Client: A tryptophan stands out in this site, on a helical surface that mixes nonpolar and acidic side chains. The target is a gluconate 2-dehydrogenase subunit 3 family protein from Actinomycetes.

Its sequence is: MEKSLRPFLESIADRVFPPDELGPGGCDIGAAEYVRRRLAGPRSADRLAVAALQDHLDASAREHWGAPFCDVGAPHQERLIEAILADDAQADVETVATLRLLIDMTVEGLFADPGHGGNRNEAGWRLLAGMAYPPRAR

The starting minibinder, of 79 residues, is: MKRKSFGDFISDDKAKELLQLFEKVKEFIEEEEEEEEEDDDDEENSKRIEKAKKLIKALELFILRSPDLAELYKEVKKD

Predicted structure:
């Protein structure tokens, strides 16, 4: 049976833009749902590549910490992602390219028109605007 | 079906607005770091700056890797 991408996409969304006490993370903003829609179709080449990336990261997480990627916690997830992007893990070209594509789609999901599953209630736009023009604090 | 790009999911006008905000956040971070190095007891402001830095890093990499946004960003910077 084929694994669902949803937990993986949700983890990636929160690694790209983590939640904290100041506001929502990428998952709450809807970036994972945006990416899911961008990857729609079981035969999409991009969906197949992302599924293979999930398998790669699950295998790495299980090797290092005995659990799948989604269950090893944010610092371990970040280390695995950074290792692939740093080109030092002998990751093949296709794995690196797929991770970069996935990160780019996730960022799109923060800031696209809300009608595409992400940027819910314009939360991504409001976060950027709030950082450019911070409200008065008391 | 050919590859879709971010331009298919946001208008050019809104993308320009986002890129202008991106520049403003970068300027804010630079100004805050020049002035704030002496104000280390404002923990809430430091957290806001760190979150802004994380967002700017993600956006900057995204802009550089997106031909549509990279070209539009050149227009924004010319203003």
């Amino acid at each position: 049976m084929e694994k669902s991408l949803r937990p993986f996409l949700e983890s990636i969304a929160d690694r790209v833009f983590p939640p904290d006490e100041l506001g929502p993370g990428g998952c709450d903003i809807g970036a994972a749902e945006y990416v899911r829609r961008r990857l729609a179709g079981p035969r999409s080449a991009d969906r197949l590549a992302v599924a293979a990336l999930q398998d790669h990261l699950d295998a790495s997480a299980r090797e290092h910490w005995g659990a799948p990627f989604c269950d090893v916690g944010a610092p371990h997830q970040e280390r695995l992602i950074e290792a692939i992007l740093a080109d030092d893990a002998q990751a093949d070209v296709e794995t690196v390219a797929t991770l970069r594509l996935l990160i780019d789609m996730t960022v799109e999901g923060l800031f696209a028109d809300p009608g595409h599953g992400g940027n819910r209630n314009e939360a991504g736009w409001r976060l950027l605007a709030g950082m450019a023009y911070p409200p008065r604090a008391r | 079906m050919k590859r879709k790009s971010f331009g298919d999911f946001i208008s050019d006008d809104k993308a320009k607005e986002l890129l202008q905000l991106f520049e403003k956040v970068k300027e804010f971070i630079e100004e805050e770091e020049e002035e704030e190095e002496e104000d280390d007891d404002d923990e809430e402001n430091s957290k806001r700056i760190e979150k802004a830095k994380k967002l700017i890093k993600a956006l900057e990499l995204f802009i550089l890797r997106s031909p549509d946004l990279a070209e539009l960003y050149k227009e924004v910077k010319k203003d």

Consultant: All the structures and outcomes I describe come from a prediction model, so real binding may differ.

Client: What is your best estimate for changing the binder's phenylalanine 6 to methionine, lysine 24 to proline and alanine 52 to isoleucine?

Consultant: Binding weakens greatly, by this estimate. Phe6 lies against target Glu108, Phe111 and Ala112, whereas methionine only grazes Glu108. Pro24 loses target Ala132 and Tyr133 and may distort the first helix, while Ile52 still meets target Met131. The starting design remains the current lead.

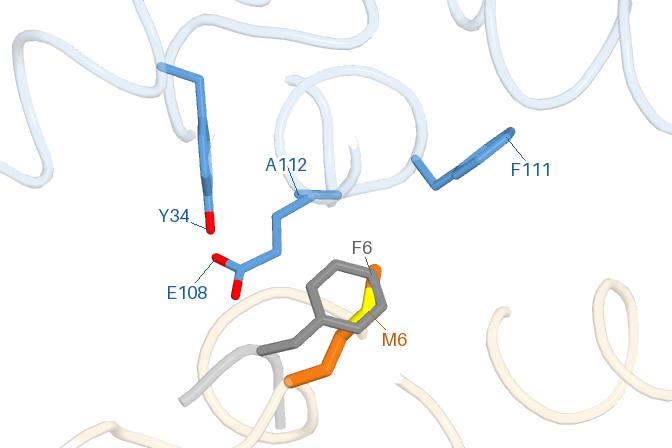
Phenylalanine 6 to methionine near target Glu108, Phe111 and Ala112, with the old side chain gray, the new orange and target residues blue. In every panel, a dashed line is a polar contact in that particular model; the text follows the consensus of the predictions, so the two can differ.

Client: Does leucine 18 to alanine, with phenylalanine 62 to glutamate, improve binding?

Consultant: No, it's predicted to be roughly neutral, so neither is kept. Ala18 withdraws from target Trp125 and Leu128, and Glu62 puts negative charge beside target Asp104 and Glu108. New contacts elsewhere, including binder Ile10 against target Trp125, may compensate.

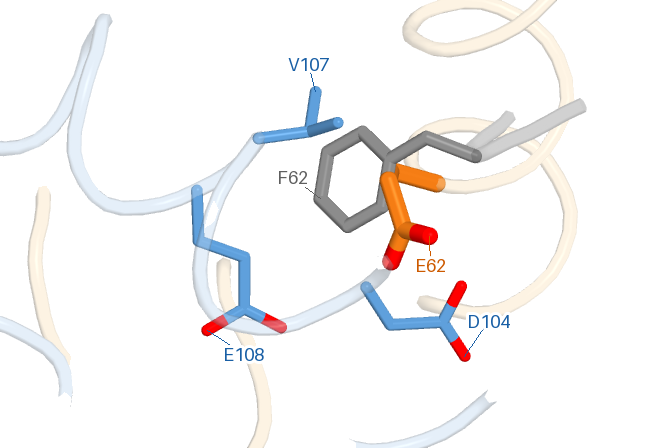
Phenylalanine 62 to glutamate beside target Asp104, Val107 and Glu108.

Client: Would you keep leucine 18 to alanine paired with phenylalanine 28 to methionine?

Consultant: Predicted binding hardly shifts, so the current lead stays. Met28 rests on target Pro134 as phenylalanine does. Ala18 again gives up most of its contact, suggesting that leucine's bulk is dispensable here.

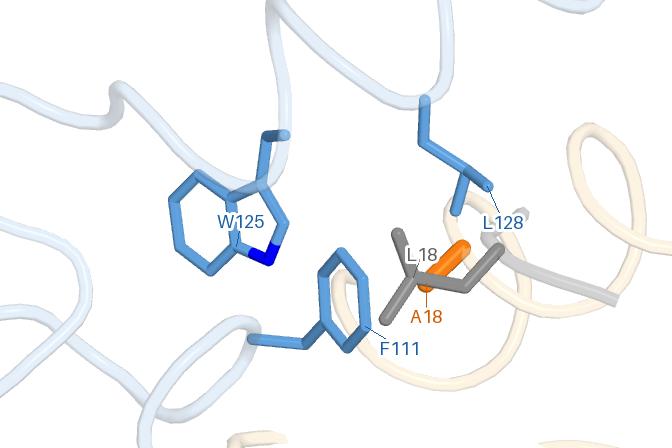
Leucine 18 to alanine near target Phe111, Trp125 and Leu128.

Client: Predict the consequence of phenylalanine 9 to leucine, leucine 61 to arginine and arginine 65 to alanine.

Consultant: Stronger engagement is expected, and this becomes the current lead. Leu61 has no lasting contact, but Arg61 forms a salt bridge with target Asp104, hydrogen bonds to the backbone of target Arg100, and lies along Ile103 and Val107. Ala65 surrenders its own bridge to Asp104 but removes a positive charge near Arg100, so the arginine may simply be better placed.

Leu9 trades target Tyr34, Arg38 and His116 for Glu108 and Ala112, which binder Phe6 vacates, and keeps its backbone hydrogen bond with target Asp113. No substitution can take sole credit.

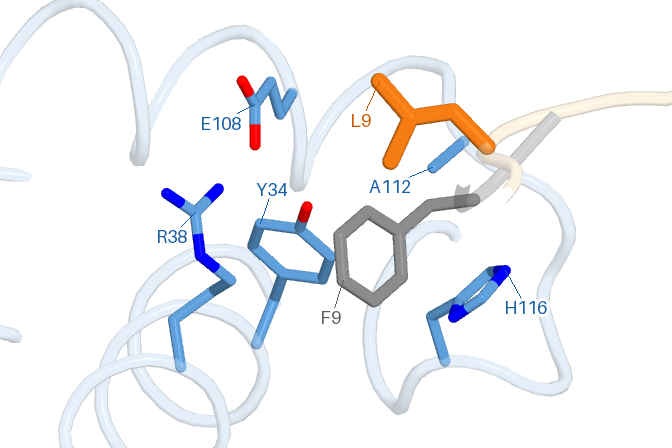
Phenylalanine 9 to leucine among target Tyr34, Arg38, Glu108, Ala112 and His116.

Client: Is binding preserved, improved or reduced following lysine 51 to isoleucine and arginine 61 to tyrosine?

Consultant: Sharply reduced, in the prediction. Ile51 still touches target Phe17 and Met131, but cannot make lysine's salt bridge to target Asp20 or its hydrogen bond to the Pro18 backbone. Tyr61 disengages, losing the bridge to target Asp104. Removing both charge pairs is the likely cost.

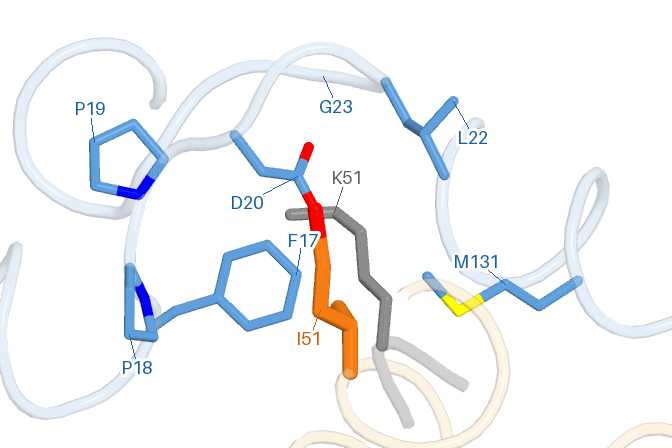
Lysine 51 to isoleucine near target Phe17, Pro18, Asp20 and Met131.

Client: What happens when the binder carries lysine 14 to tyrosine, leucine 59 to alanine and phenylalanine 62 to tyrosine?

Consultant: Predicted binding deteriorates badly. Tyr14 keeps target Trp125, but Ala59 falls short of target Leu128 and Tyr62 loses target Val107. Thinner nonpolar packing along the binder's second helix may be responsible.

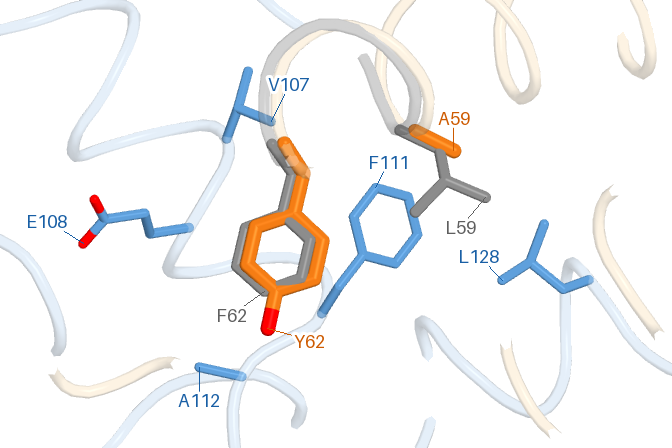
Phenylalanine 62 to tyrosine and leucine 59 to alanine near target Val107, Phe111 and Leu128.

Client: Could you estimate the effect of leucine 9 to isoleucine, lysine 24 to threonine and alanine 58 to glycine?

Consultant: Binding weakens, by this estimate. Ile9 keeps leucine's contacts and Thr24 adds target Ala132, but Gly58 loses target Phe111. Glycine removes a methyl group and tends to loosen helices, making it a plausible cause, though this round doesn't isolate it.

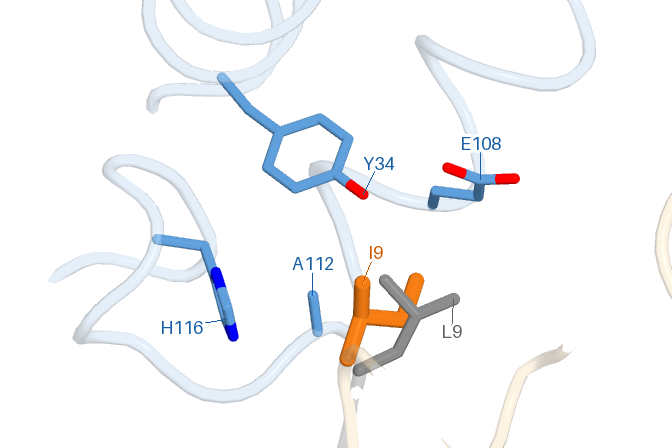
Leucine 9 to isoleucine near target Glu108 and Ala112.

Client: Does phenylalanine 28 to threonine, with alanine 52 to serine, improve binding?

Consultant: Yes, as modelled, and both enter the current lead. Thr28 keeps the contact with target Pro134 and adds a hydrogen bond to the backbone of target Ala132, which a phenyl ring cannot offer. Ser52 stays against target Met131, now joined by binder Leu55. The new bond may help, though both substitutions could contribute.

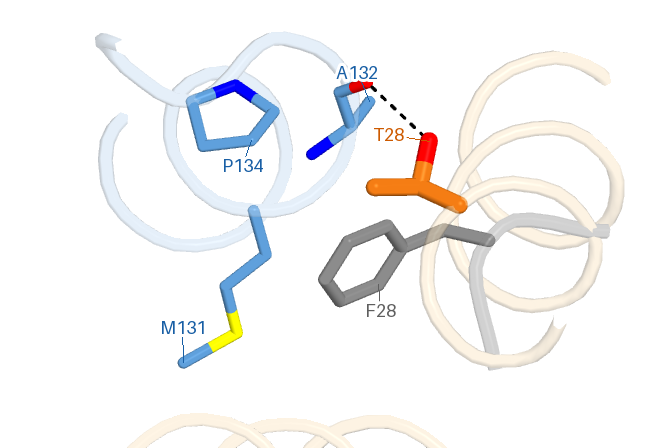
Phenylalanine 28 to threonine beside target Met131, Ala132 and Pro134.

Client: Would you keep or drop leucine 18 to asparagine with leucine 55 to asparagine?

Consultant: Drop it; predicted binding suffers severely, and the binder can't be placed reliably. In the current lead, Leu18 touches target Trp125, and Leu55 nestles among target Phe17, Phe111, Leu127, Leu128 and Met131. A polar amide probably fares poorly in that oily cluster.

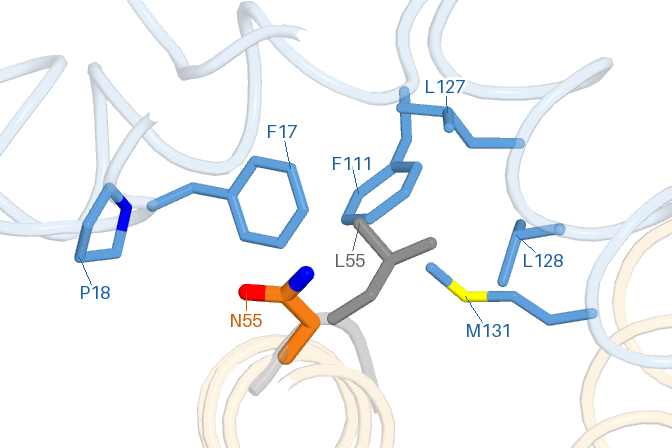
Leucine 55 to asparagine, overlaid on the earlier design's pose, among target Phe17, Phe111, Leu128 and Met131.

Client: What consequence do you predict for lysine 51 to tyrosine and leucine 59 to isoleucine?

Consultant: Weaker engagement is expected. Tyr51 packs broadly, even reaching target Leu127, but forfeits the salt bridge to target Asp20 and its bond to the Pro18 backbone. Ile59 retains target Phe111 and Leu128, so the missing charge is the more visible explanation.

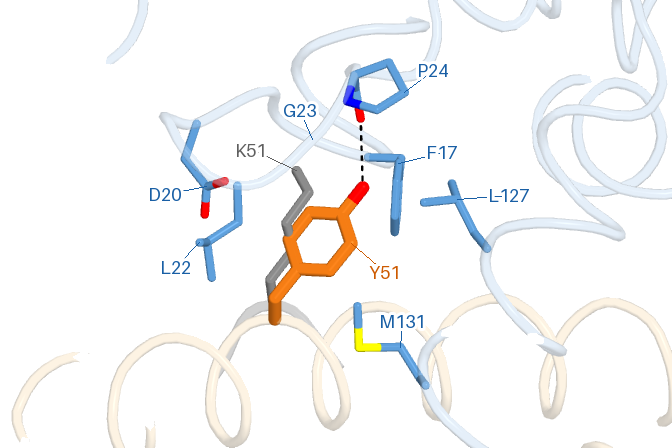
Lysine 51 to tyrosine near target Phe17, Asp20, Pro24 and Leu127.

Client: Following lysine 2 to arginine and arginine 61 to threonine, is binding preserved, improved or reduced?

Consultant: Reduced, by prediction, and the binder shifts on the target. Position 2 makes no stable contact either way. Short, neutral Thr61 loses target Ile103 and the Asp104 salt bridge, which points to Arg61 as an anchor.

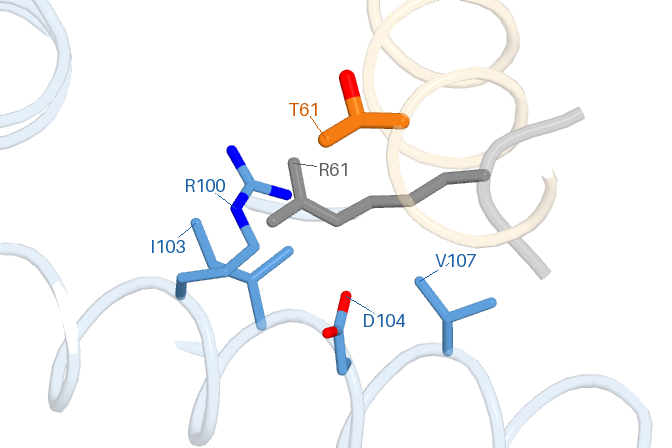
Arginine 61 to threonine near target Arg100, Ile103 and Asp104.

Client: What happens with lysine 47 to tyrosine and leucine 59 to proline?

Consultant: Modelled binding deteriorates greatly. Tyr47 loses the salt bridge to target Glu21. Pro59 still meets target Phe111 and Leu128, but proline lacks the backbone hydrogen a helix uses and may strain the second helix.

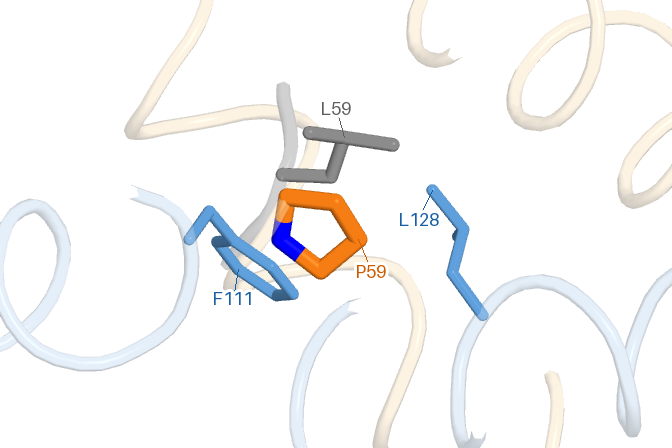
Leucine 59 to proline beside target Phe111 and Leu128.

Client: What's your estimate for leucine 9 to methionine, glutamate 35 to histidine and lysine 51 to tyrosine?

Consultant: Binding weakens, by this estimate. Met9 swings over to target Tyr34, Arg38 and His116, and His35 merely brushes target Arg136. Tyr51 again lacks the bridge to target Asp20, a loss that probably matters.

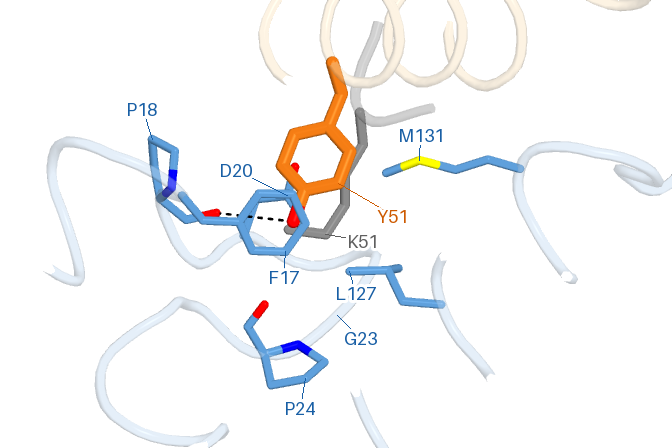
Lysine 51 to tyrosine near target Pro18, Asp20, Pro24 and Met131.

Client: Do leucine 9 to tyrosine, leucine 18 to tyrosine and arginine 61 to lysine improve binding?

Consultant: No, they make predicted binding much worse. Tyr9 leaves target Glu108 and Ala112 and hydrogen bonds to Arg38, while Tyr18 exchanges target Trp125 for Leu128. Lys61 loses hold of target Asp104, hinting that positive charge alone is insufficient there, although the other substitutions cloud the comparison.

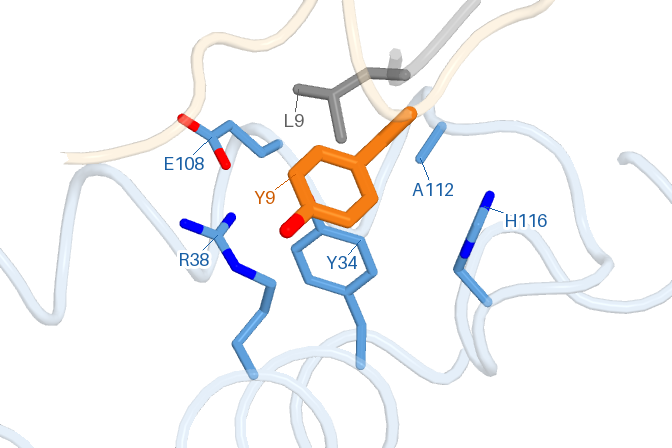
Leucine 9 to tyrosine near target Tyr34, Arg38 and His116.

Client: Would you keep or drop leucine 21 to aspartate, valine 25 to leucine and glutamate 32 to glutamine?

Consultant: Keep them; predicted binding improves, making this the current lead. Leu25 retains valine's contacts with target Met131 and Ala132 and extends to Leu128, plausibly filling the nonpolar surface better. Asp21 moves from target Ala129 to Leu128, which doesn't explain any benefit from its charge. Position 32 still only skims target Pro134. Their separate contributions are unknown.

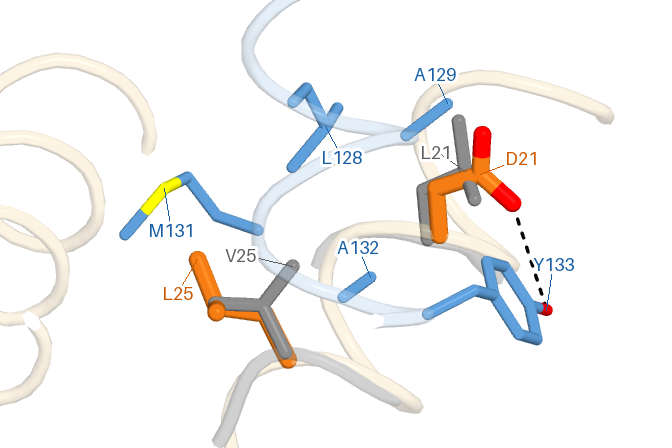
Valine 25 to leucine and leucine 21 to aspartate near target Leu128, Ala129, Met131 and Ala132.

Client: Predict the consequence of arginine 3 to lysine, leucine 9 to isoleucine and lysine 26 to isoleucine.

Consultant: No real change in engagement is expected, so the current lead stands. Positions 3 and 26 stay off the interface, and Ile9 preserves both the packing against target Glu108 and the backbone bond to Asp113.

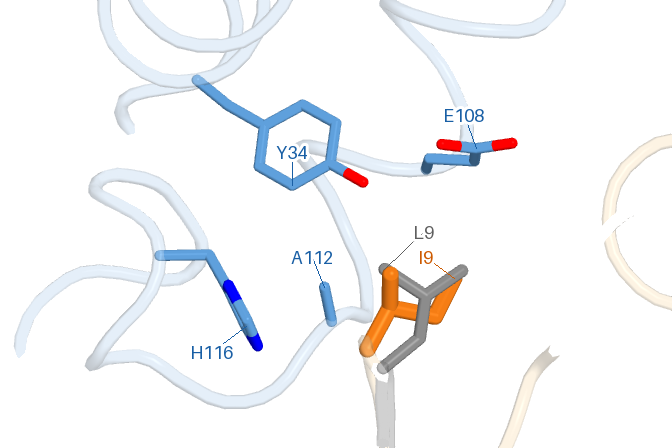
Leucine 9 to isoleucine among target Tyr34, Glu108, Ala112 and His116.

Client: Is binding preserved, improved or reduced following leucine 9 to arginine, arginine 48 to phenylalanine and leucine 59 to glutamate?

Consultant: Heavily reduced, as computed. Arg9 brings positive charge close to target Arg38, Phe48 loses target Leu22, and Glu59 abandons target Phe111 and Leu128. Both new charges look ill suited to their surroundings.

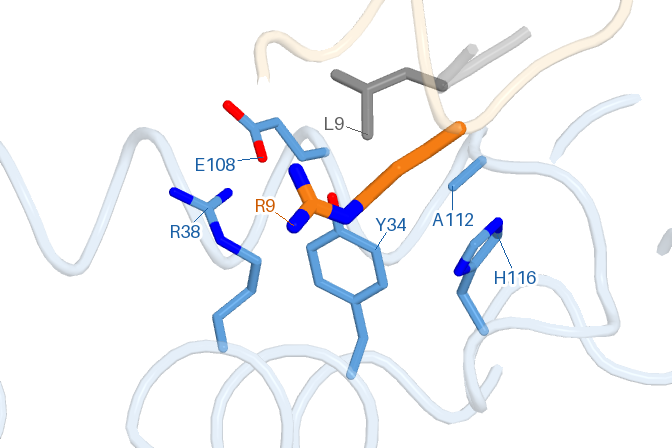
Leucine 9 to arginine near target Tyr34, Arg38 and His116.

Client: What happens with leucine 18 to glycine, aspartate 21 to alanine and leucine 59 to lysine?

Consultant: Predicted binding deteriorates drastically, with no dependable arrangement from which to read new contacts. The original residues together cover target Phe111 and Leu128. Lysine would bring charge onto that nonpolar patch, and glycine may loosen the first helix.

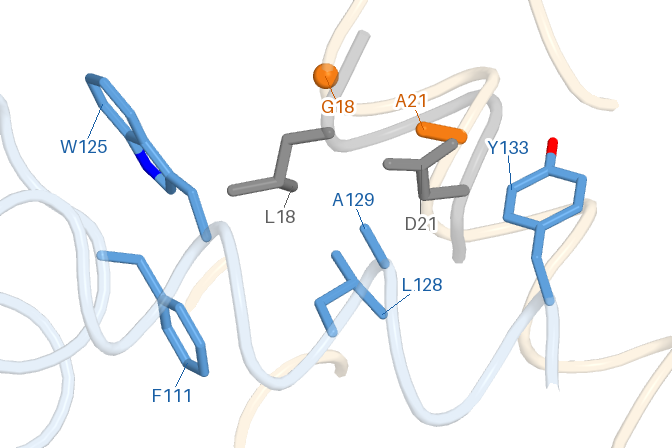
Aspartate 21 to alanine and leucine 18 to glycine, overlaid on the earlier design's pose, near target Phe111, Trp125 and Leu128.

Client: Could you estimate the effect of lysine 24 to glutamine, isoleucine 29 to valine and leucine 59 to valine?

Consultant: Binding is preserved, by this estimate, and the current lead stays. Gln24 keeps target Ala132 and Tyr133, position 29 remains out of contact, and Val59 still reaches target Phe111 and Leu128. A somewhat smaller nonpolar side chain seems adequate there.

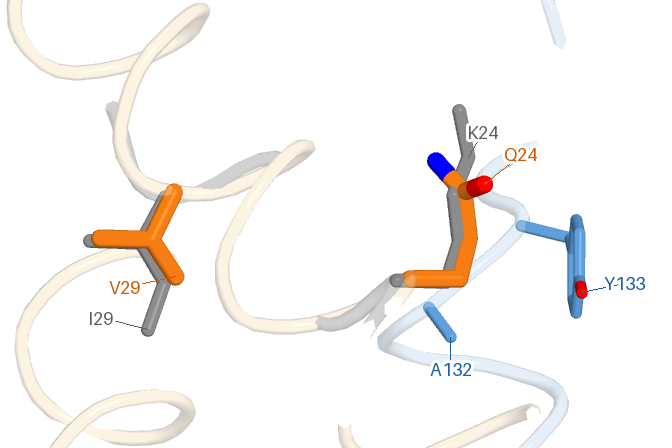
Lysine 24 to glutamine and isoleucine 29 to valine, with target Ala132 and Tyr133.

Client: Which design comes out best overall?

Consultant: The one combining the substitutions from rounds four, eight and fifteen. It has a confidently modelled interface and is predicted to bind far better than the start.

Its sequence is: MKRKSFGDLISDDKAKELLQDFEKLKETIEEQEEEEEEDDDDEENSKRIEKSKKLIKALERFILASPDLAELYKEVKKD

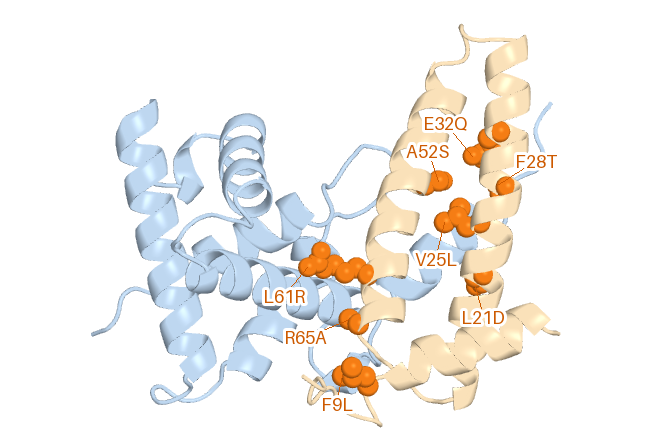
The final complex, with the target pale blue, the binder pale orange and side chains that differ from the start as orange spheres.

Client: So what does this target want from a binder?

Consultant: The predictions favor a nonpolar center flanked by positive charges, though the grouped substitutions make each position's role an inference. Binder Leu25, Leu55, Ala58, Leu59 and Phe62 cover the surface around target Phe111, Leu128 and Met131. Binder Lys47, Lys51 and Arg61 pair with target Glu21, Asp20 and Asp104, respectively. At the edges, binder Thr28 hydrogen bonds to the backbone of target Ala132, and leucine or isoleucine suits binder position 9, whose backbone pairs with target Asp113.

The predictions disfavor polar or charged residues at binder positions 55 and 59, glycine or proline in the contacting helices, and replacement of Lys51 or Arg61. At position 59, valine appears tolerable, while alanine is probably too small.